Biochemist: The target is the phosphate-specific transport system accessory protein PhoU, from Desulfovibrionaceae: MDPRFQKELEQLKVKVLQMAAYTDRALERALNAVLGRDTDLARVVIDSDREINAMECEVDNLCLRLLALDQPVAMDLRFIVASMRLVVDLERIGDEAVNIAEQSILLAQAPTGPVIPELGALSSQVSGMFRTAVNSFREQDIELARQVCAADSLADDLNVKVLKGCMELESAECGMAGLDRAIRTVMVARSMERVGDLATNIAEAAIFVVKGVSIKHHCQPF

The starting minibinder is: SAKEELARDVAEFLAAAPSLSDDELPMRTFEIMLKHLPRPDPDLEGLFDFAVQAVRVKLAIVARQ

Predicted structure:
Amino acid sequence: MDPRFQKELEQLKVKVLQMAAYTDRALERALNAVLGRDTDLARVVIDSDREINAMECEVDNLCLRLLALDQPVAMDLRFIVASMRLVVDLERIGDEAVNIAEQSILLAQAPTGPVIPELGALSSQVSGMFRTAVNSFREQDIELARQVCAADSLADDLNVKVLKGCMELESAECGMAGLDRAIRTVMVARSMERVGDLATNIAEAAIFVVKGVSIKHHCQPF
Amino acid sequence: SAKEELARDVAEFLAAAPSLSDDELPMRTFEIMLKHLPRPDPDLEGLFDFAVQAVRVKLAIVARQ
Repeated sequence: MDPRFQKELEQLKVKVLQMAAYTDRALERALNAVLGRDTDLARVVIDSDREINAMECEVDNLCLRLLALDQPVAMDLRFIVASMRLVVDLERIGDEAVNIAEQSILLAQAPTGPVIPELGALSSQVSGMFRTAVNSFREQDIELARQVCAADSLADDLNVKVLKGCMELESAECGMAGLDRAIRTVMVARSMERVGDLATNIAEAAIFVVKGVSIKHHCQPF
Repeated sequence: SAKEELARDVAEFLAAAPSLSDDELPMRTFEIMLKHLPRPDPDLEGLFDFAVQAVRVKLAIVARQ
């Protein structure tokens, strides 16, 4: 009874982290595709969405089985609830990776435009935020989770700089090709910023698991 | 407010959209973007929505040619 529940709970953790690792690869590939104009890589990302959605369904089904067949104590309940929420955020990051990959294909159909350094900086920022958020959940490390939440304002600032930079640079020629590049770059930057927002949701889920366990506060000996 | 000013400029843009040329679309779009982005509290969601609308107008101009 208890050994079977603990084994299934560990299986849930493994499934969530497998989905997170798959999502991380999709995001990394999307970011590399748009920055490197690699349309073959972008197509791989677009094809990955089906697998991310399937992984979400697998985790949801395992969570429902654990809740329906067992009556978990409050600590295990928080982990199951956090996992159900975390996979929604992972699926949404997968969606943003697909959006970035789609814009990468469209951008690659036209001549290369001016370099926007803040786009590369934003890419590195949100990729780092996502990996740190997943690590905070894996390790139950609330200091890593707090770092992710504190980093969100830099991602917001970089997004604004990308918007301003690409409009200023592309407006110099003021042509249709420059307009198309500028708008698609704006869409890419917006998707990157949304990944940063979703990374903070994952970090908050990690805090919820740790704080709700409250072993340090409720279970402390007197 | 920044939101109201953007909405006015976008409405004028959309009203003109059926008659915009290849030369006019980029000029009008960049003018609106460069006017509203530097503001202290820009309507970023409105600017994103405008960017999507500008893509739709671009596609309509291409289809006319």

All structures and outcomes here are computed predictions, with no experimental measurement behind them.

The first mutant combines Phe48Tyr and Lys58Leu. What happens?

Structural biologist: Binder Phe48 rests against target Met187 and Arg190. Binder Lys58 touches target Met176 and forms a salt bridge with Asp180, though it lies near the positive Arg184. Predicted affinity is lower than for the starting design, our baseline. No reliable bound arrangement emerges, and this pair alone cannot tell us which substitution is responsible.

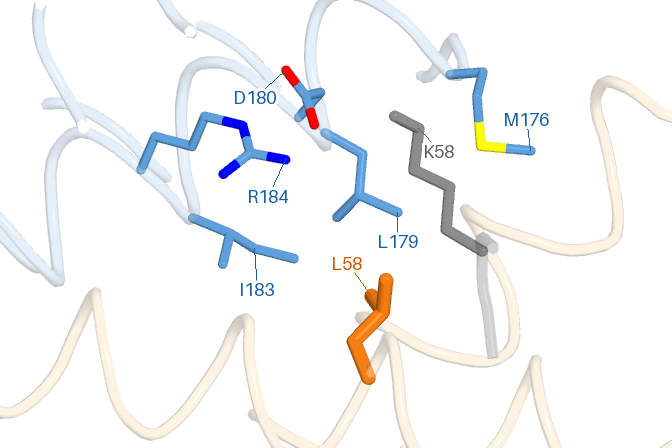
Lys58Leu overlaid on the baseline pose, with the old side chain gray, the new one orange and target residues, including Met176, Asp180 and Arg184, blue. The close-ups each come from a single predicted structure, whose polar contacts are dashed; some don't hold up in repeat predictions, and the text doesn't count them.

Biochemist: What about Phe30Asn, in the binder's second helix?

Structural biologist: Phe30 lies against target Met167, Glu170, Ser171, Cys174, Leu179 and Ala182. With asparagine, predicted affinity is lower. Its contacts are uncertain, but a small polar amide probably cannot cover this largely nonpolar patch as the ring does.

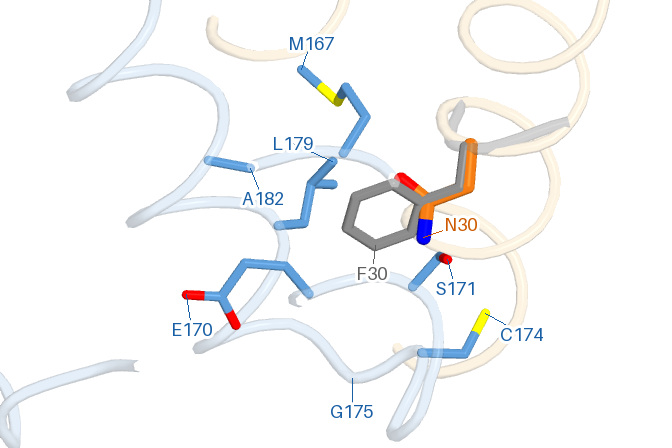
Phe30Asn on the baseline pose, with target Met167, Cys174, Leu179 and Ala182.

Biochemist: And Lys58Leu by itself?

Structural biologist: Lys58 reaches from the binder's third helix to target Met176 and Asp180. Replacing it is enough to lower predicted affinity. The complex cannot be placed with confidence, but leucine has no charge to offer Asp180, so losing the salt bridge is a likely cause.

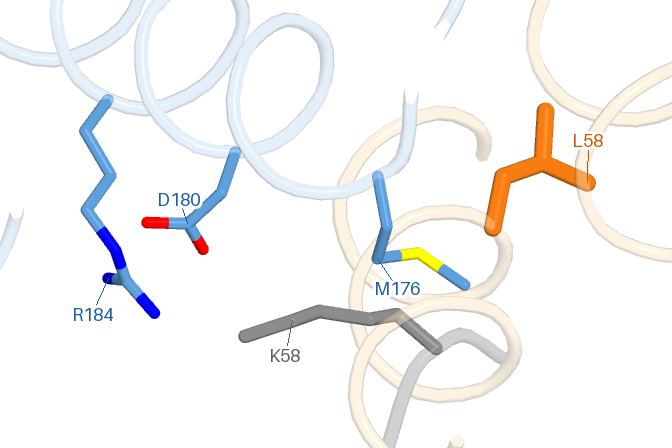
Lys58Leu on the baseline pose, beside target Met176, Asp180 and Arg184.

Biochemist: How does Ala51Val fare?

Structural biologist: Ala51, also in the third helix, sits against target Ile183. The mutant has lower predicted affinity. There is no dependable structure to inspect; branched valine may crowd a close fit, and it also suits a helix less well than alanine.

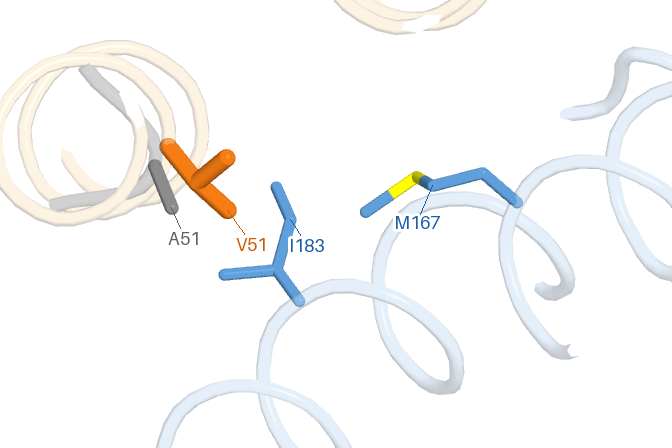
Ala51Val on the baseline pose, near target Met167 and Ile183.

Biochemist: What does Phe30Leu do?

Structural biologist: It replaces the ring lying among target Met167, Cys174, Leu179 and their neighbours. Predicted affinity comes out lower. Leucine's placement is unclear, but together with the asparagine result, this suggests that the site needs a broad aromatic surface as well as hydrophobicity.

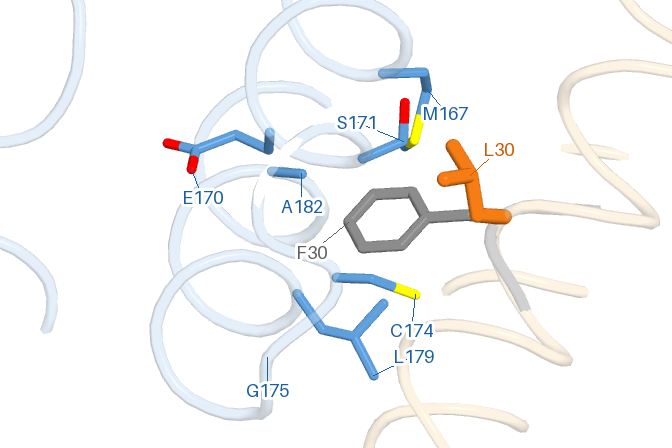
Phe30Leu on the baseline pose, among target Met167, Cys174, Leu179 and Ala182.

Biochemist: And Met33Ile, a turn further along?

Structural biologist: Binder Met33 meets target Met167. Isoleucine gives lower predicted affinity, with no trustworthy pose. Both side chains are nonpolar, so shape may matter: isoleucine branches near the backbone and lacks methionine's flexible reach.

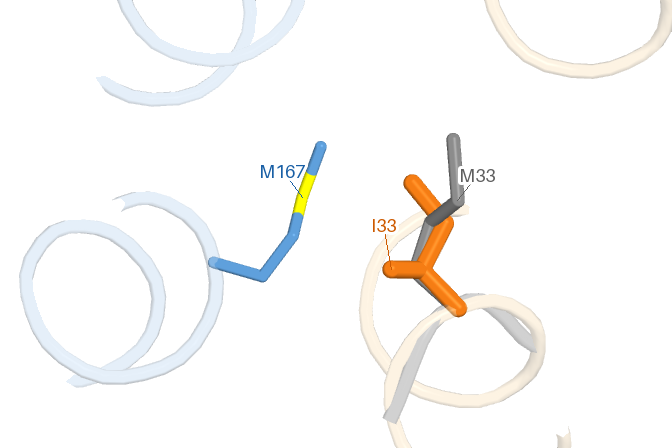
Met33Ile on the baseline pose, next to target Met167.

Biochemist: What comes of Pro26Ser?

Structural biologist: Pro26, early in the second helix, nestles against the target's Cys174 and Gly175 loop and the adjoining Met176 and Leu179. Predicted affinity is lower with serine. The new contacts are unresolved, though proline's rigid, nonpolar ring plausibly fits this corner better than a small hydroxyl side chain.

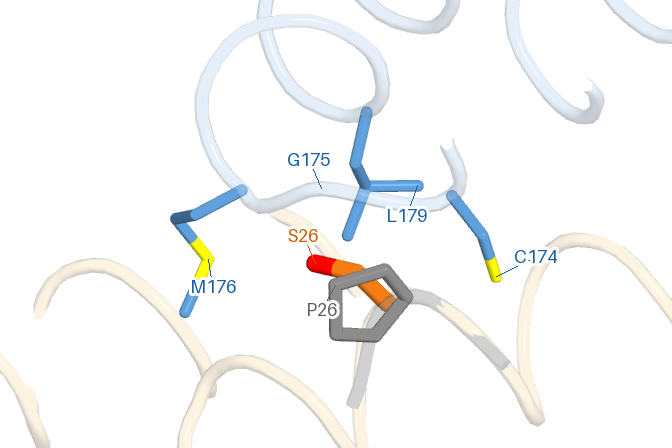
Pro26Ser on the baseline pose, with target Cys174, Gly175, Met176 and Leu179.

Biochemist: How about Val55Met?

Structural biologist: Val55, in the third helix, contacts only target Ile183. Predicted affinity is much higher with methionine. It keeps that contact and extends to target Asp180 and Arg184, so the longer chain probably fills space that valine cannot reach. This mutant becomes the baseline.

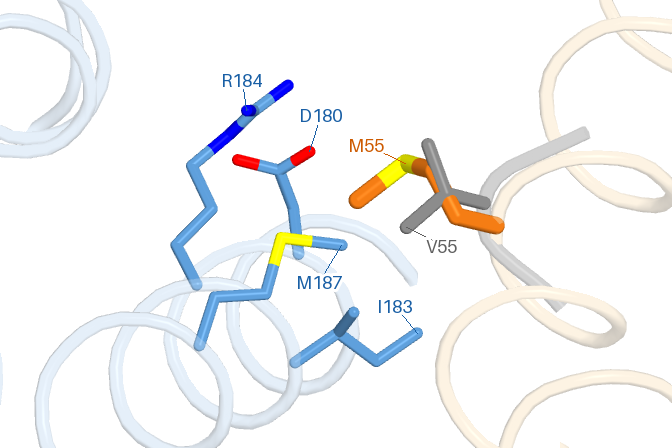
Val55Met with target Asp180, Ile183, Arg184 and Met187.

Biochemist: What is the effect of Met27Arg?

Structural biologist: Met27, in the second helix, only grazes target Cys174. The substitution leaves predicted affinity much lower and the binding mode uncertain. So slight a contact does not explain so large a loss.

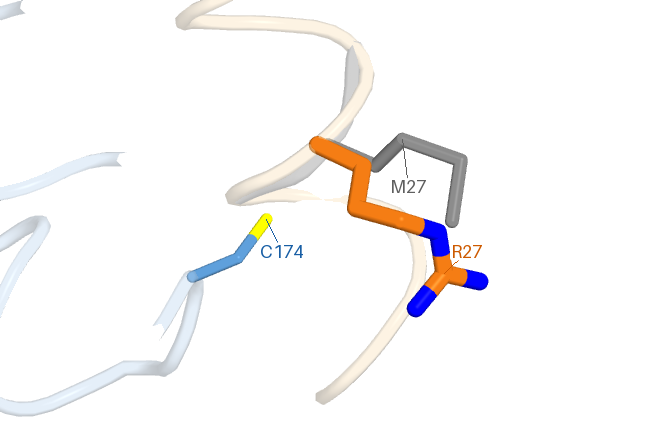
Met27Arg on the baseline pose, near target Cys174.

Biochemist: And Val62Glu?

Structural biologist: Val62, late in the third helix, has no consistent contact with the target. Glutamate gives much higher predicted affinity. It merely brushes target Met176, while binder Ala51 shifts from target Ile183 to Val186, and binder Met55 gains target Met187. The helix may settle differently, although these contacts do not clearly account for the gain. The baseline now carries Val55Met and Val62Glu.

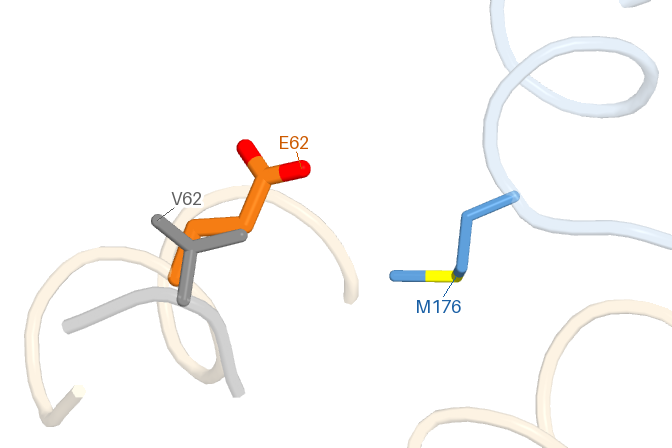
Val62Glu beside target Met176.

Biochemist: What happens with Pro26Gln?

Structural biologist: This is the binder proline against target Cys174, Gly175, Met176 and Leu179. Predicted affinity is much lower, and no convincing complex appears. Since both a short and a long polar replacement lose ground, the compact ring or its hold on the backbone seems important.

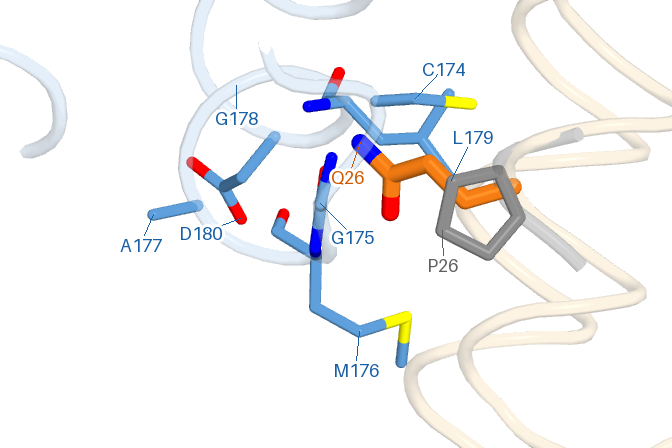
Pro26Gln on the baseline pose, along target residues Cys174 to Asp180.

Biochemist: How does Ala54Tyr compare?

Structural biologist: Ala54, in the third helix, makes a glancing contact with target Ile183. Tyrosine brings much lower predicted affinity. Its position is not reliably defined, but there may be too little room for a bulky ring beside the target helix.

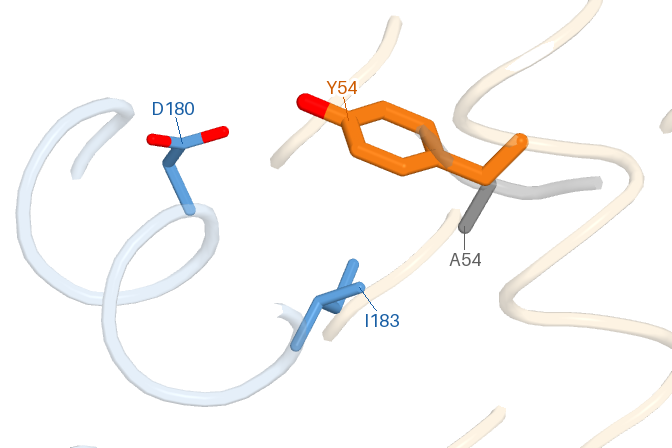
Ala54Tyr with target Asp180 and Ile183.

Biochemist: What about Lys58Arg?

Structural biologist: In this baseline, binder Lys58 touches target Met176 and pairs with Asp180. For arginine, predicted affinity is lower. Both interactions survive, but its charge now lies near target Arg184. Binder Ala51 also loses target Val186, and binder Met55 loses target Met187. Repulsion and looser packing may both contribute, so positive charge alone seems insufficient.

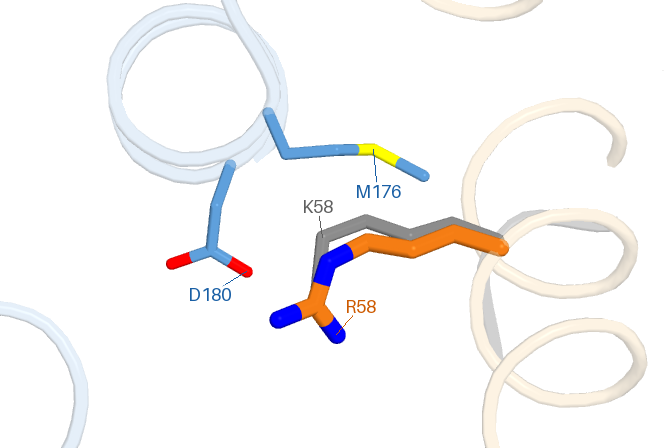
Lys58Arg beside target Met176 and Asp180.

Biochemist: And Pro38Asp together with Val52Glu?

Structural biologist: Pro38, in the second helix, has no persistent target partner, and Val52, in the third, lightly touches target Met187 and Arg190. Together the substitutions give higher predicted affinity. Binder Asp38 forms a salt bridge with target Lys164, and binder Glu52 forms one with target Arg190. Elsewhere, binder Pro42 gains target Val160 and binder Phe48 gains target Ala189 and Glu193, while binder Leu37 loses target Met167. Matching the target's positive charges probably helps, but neither substitution can be credited separately. Both join the baseline.

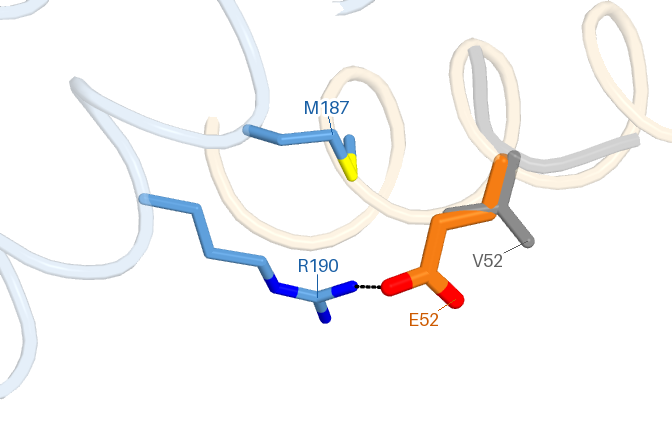
Val52Glu with target Met187 and Arg190.

Biochemist: What do Glu45Gln and Asp49Glu do as a pair?

Structural biologist: Glu45 and Asp49, in the binder's third helix, both form salt bridges with target Arg190, and Glu45 sits near the target's negative Glu193. Predicted affinity is essentially unchanged. Gln45 hydrogen-bonds to Glu193, while Glu49 only skims Arg190. Relief of repulsion may offset the lost salt bridges, though the separate effects are unknown. The baseline stays as it is.

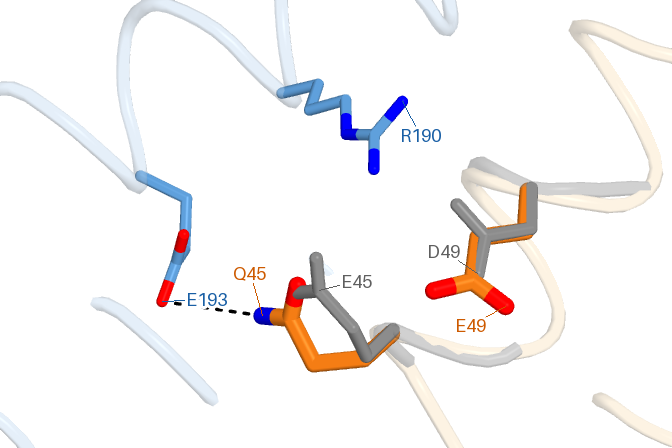
Glu45Gln and Asp49Glu with target Arg190 and Glu193.

Biochemist: Which design comes out best overall?

Structural biologist: The one carrying Pro38Asp, Val52Glu, Val55Met and Val62Glu. Its predicted affinity is much higher than the starting design's, and its interface is modelled with confidence.

Its sequence is: SAKEELARDVAEFLAAAPSLSDDELPMRTFEIMLKHLDRPDPDLEGLFDFAEQAMRVKLAIEARQ

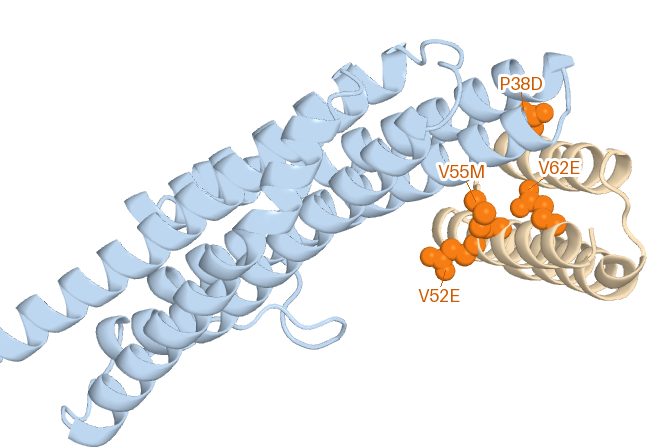
The whole final complex, with the target pale blue, the binder pale orange and side chains that differ from the start as orange spheres.

Biochemist: So what does this target want from a binder?

Structural biologist: The predictions favor closely fitted nonpolar packing bordered by complementary charges. On the binder's second helix, that means proline at 26, an aromatic ring at 30 and flexible methionine at 33, covering the target surface around Met167, Cys174 and Leu179. On the third helix, they favor small residues at 51 and 54 and a long nonpolar chain at 55, against target Ile183 and Arg184. Binder Phe48 packs broadly too, though it is never varied alone.

Around that core, they favor lysine at binder position 58 for target Asp180, and acidic residues facing target Lys164 and Arg190, with positions 38 and 52 supported only as a pair. Glutamate at 62 is preferred and arginine at 27 disfavored, both for unclear reasons. The other changes the predictions advise against are polar residues at 26, smaller ones at 30, branching near the backbone at 33 or 51, a bulky ring at 54, and either removing the charge at 58 or bringing it closer to target Arg184.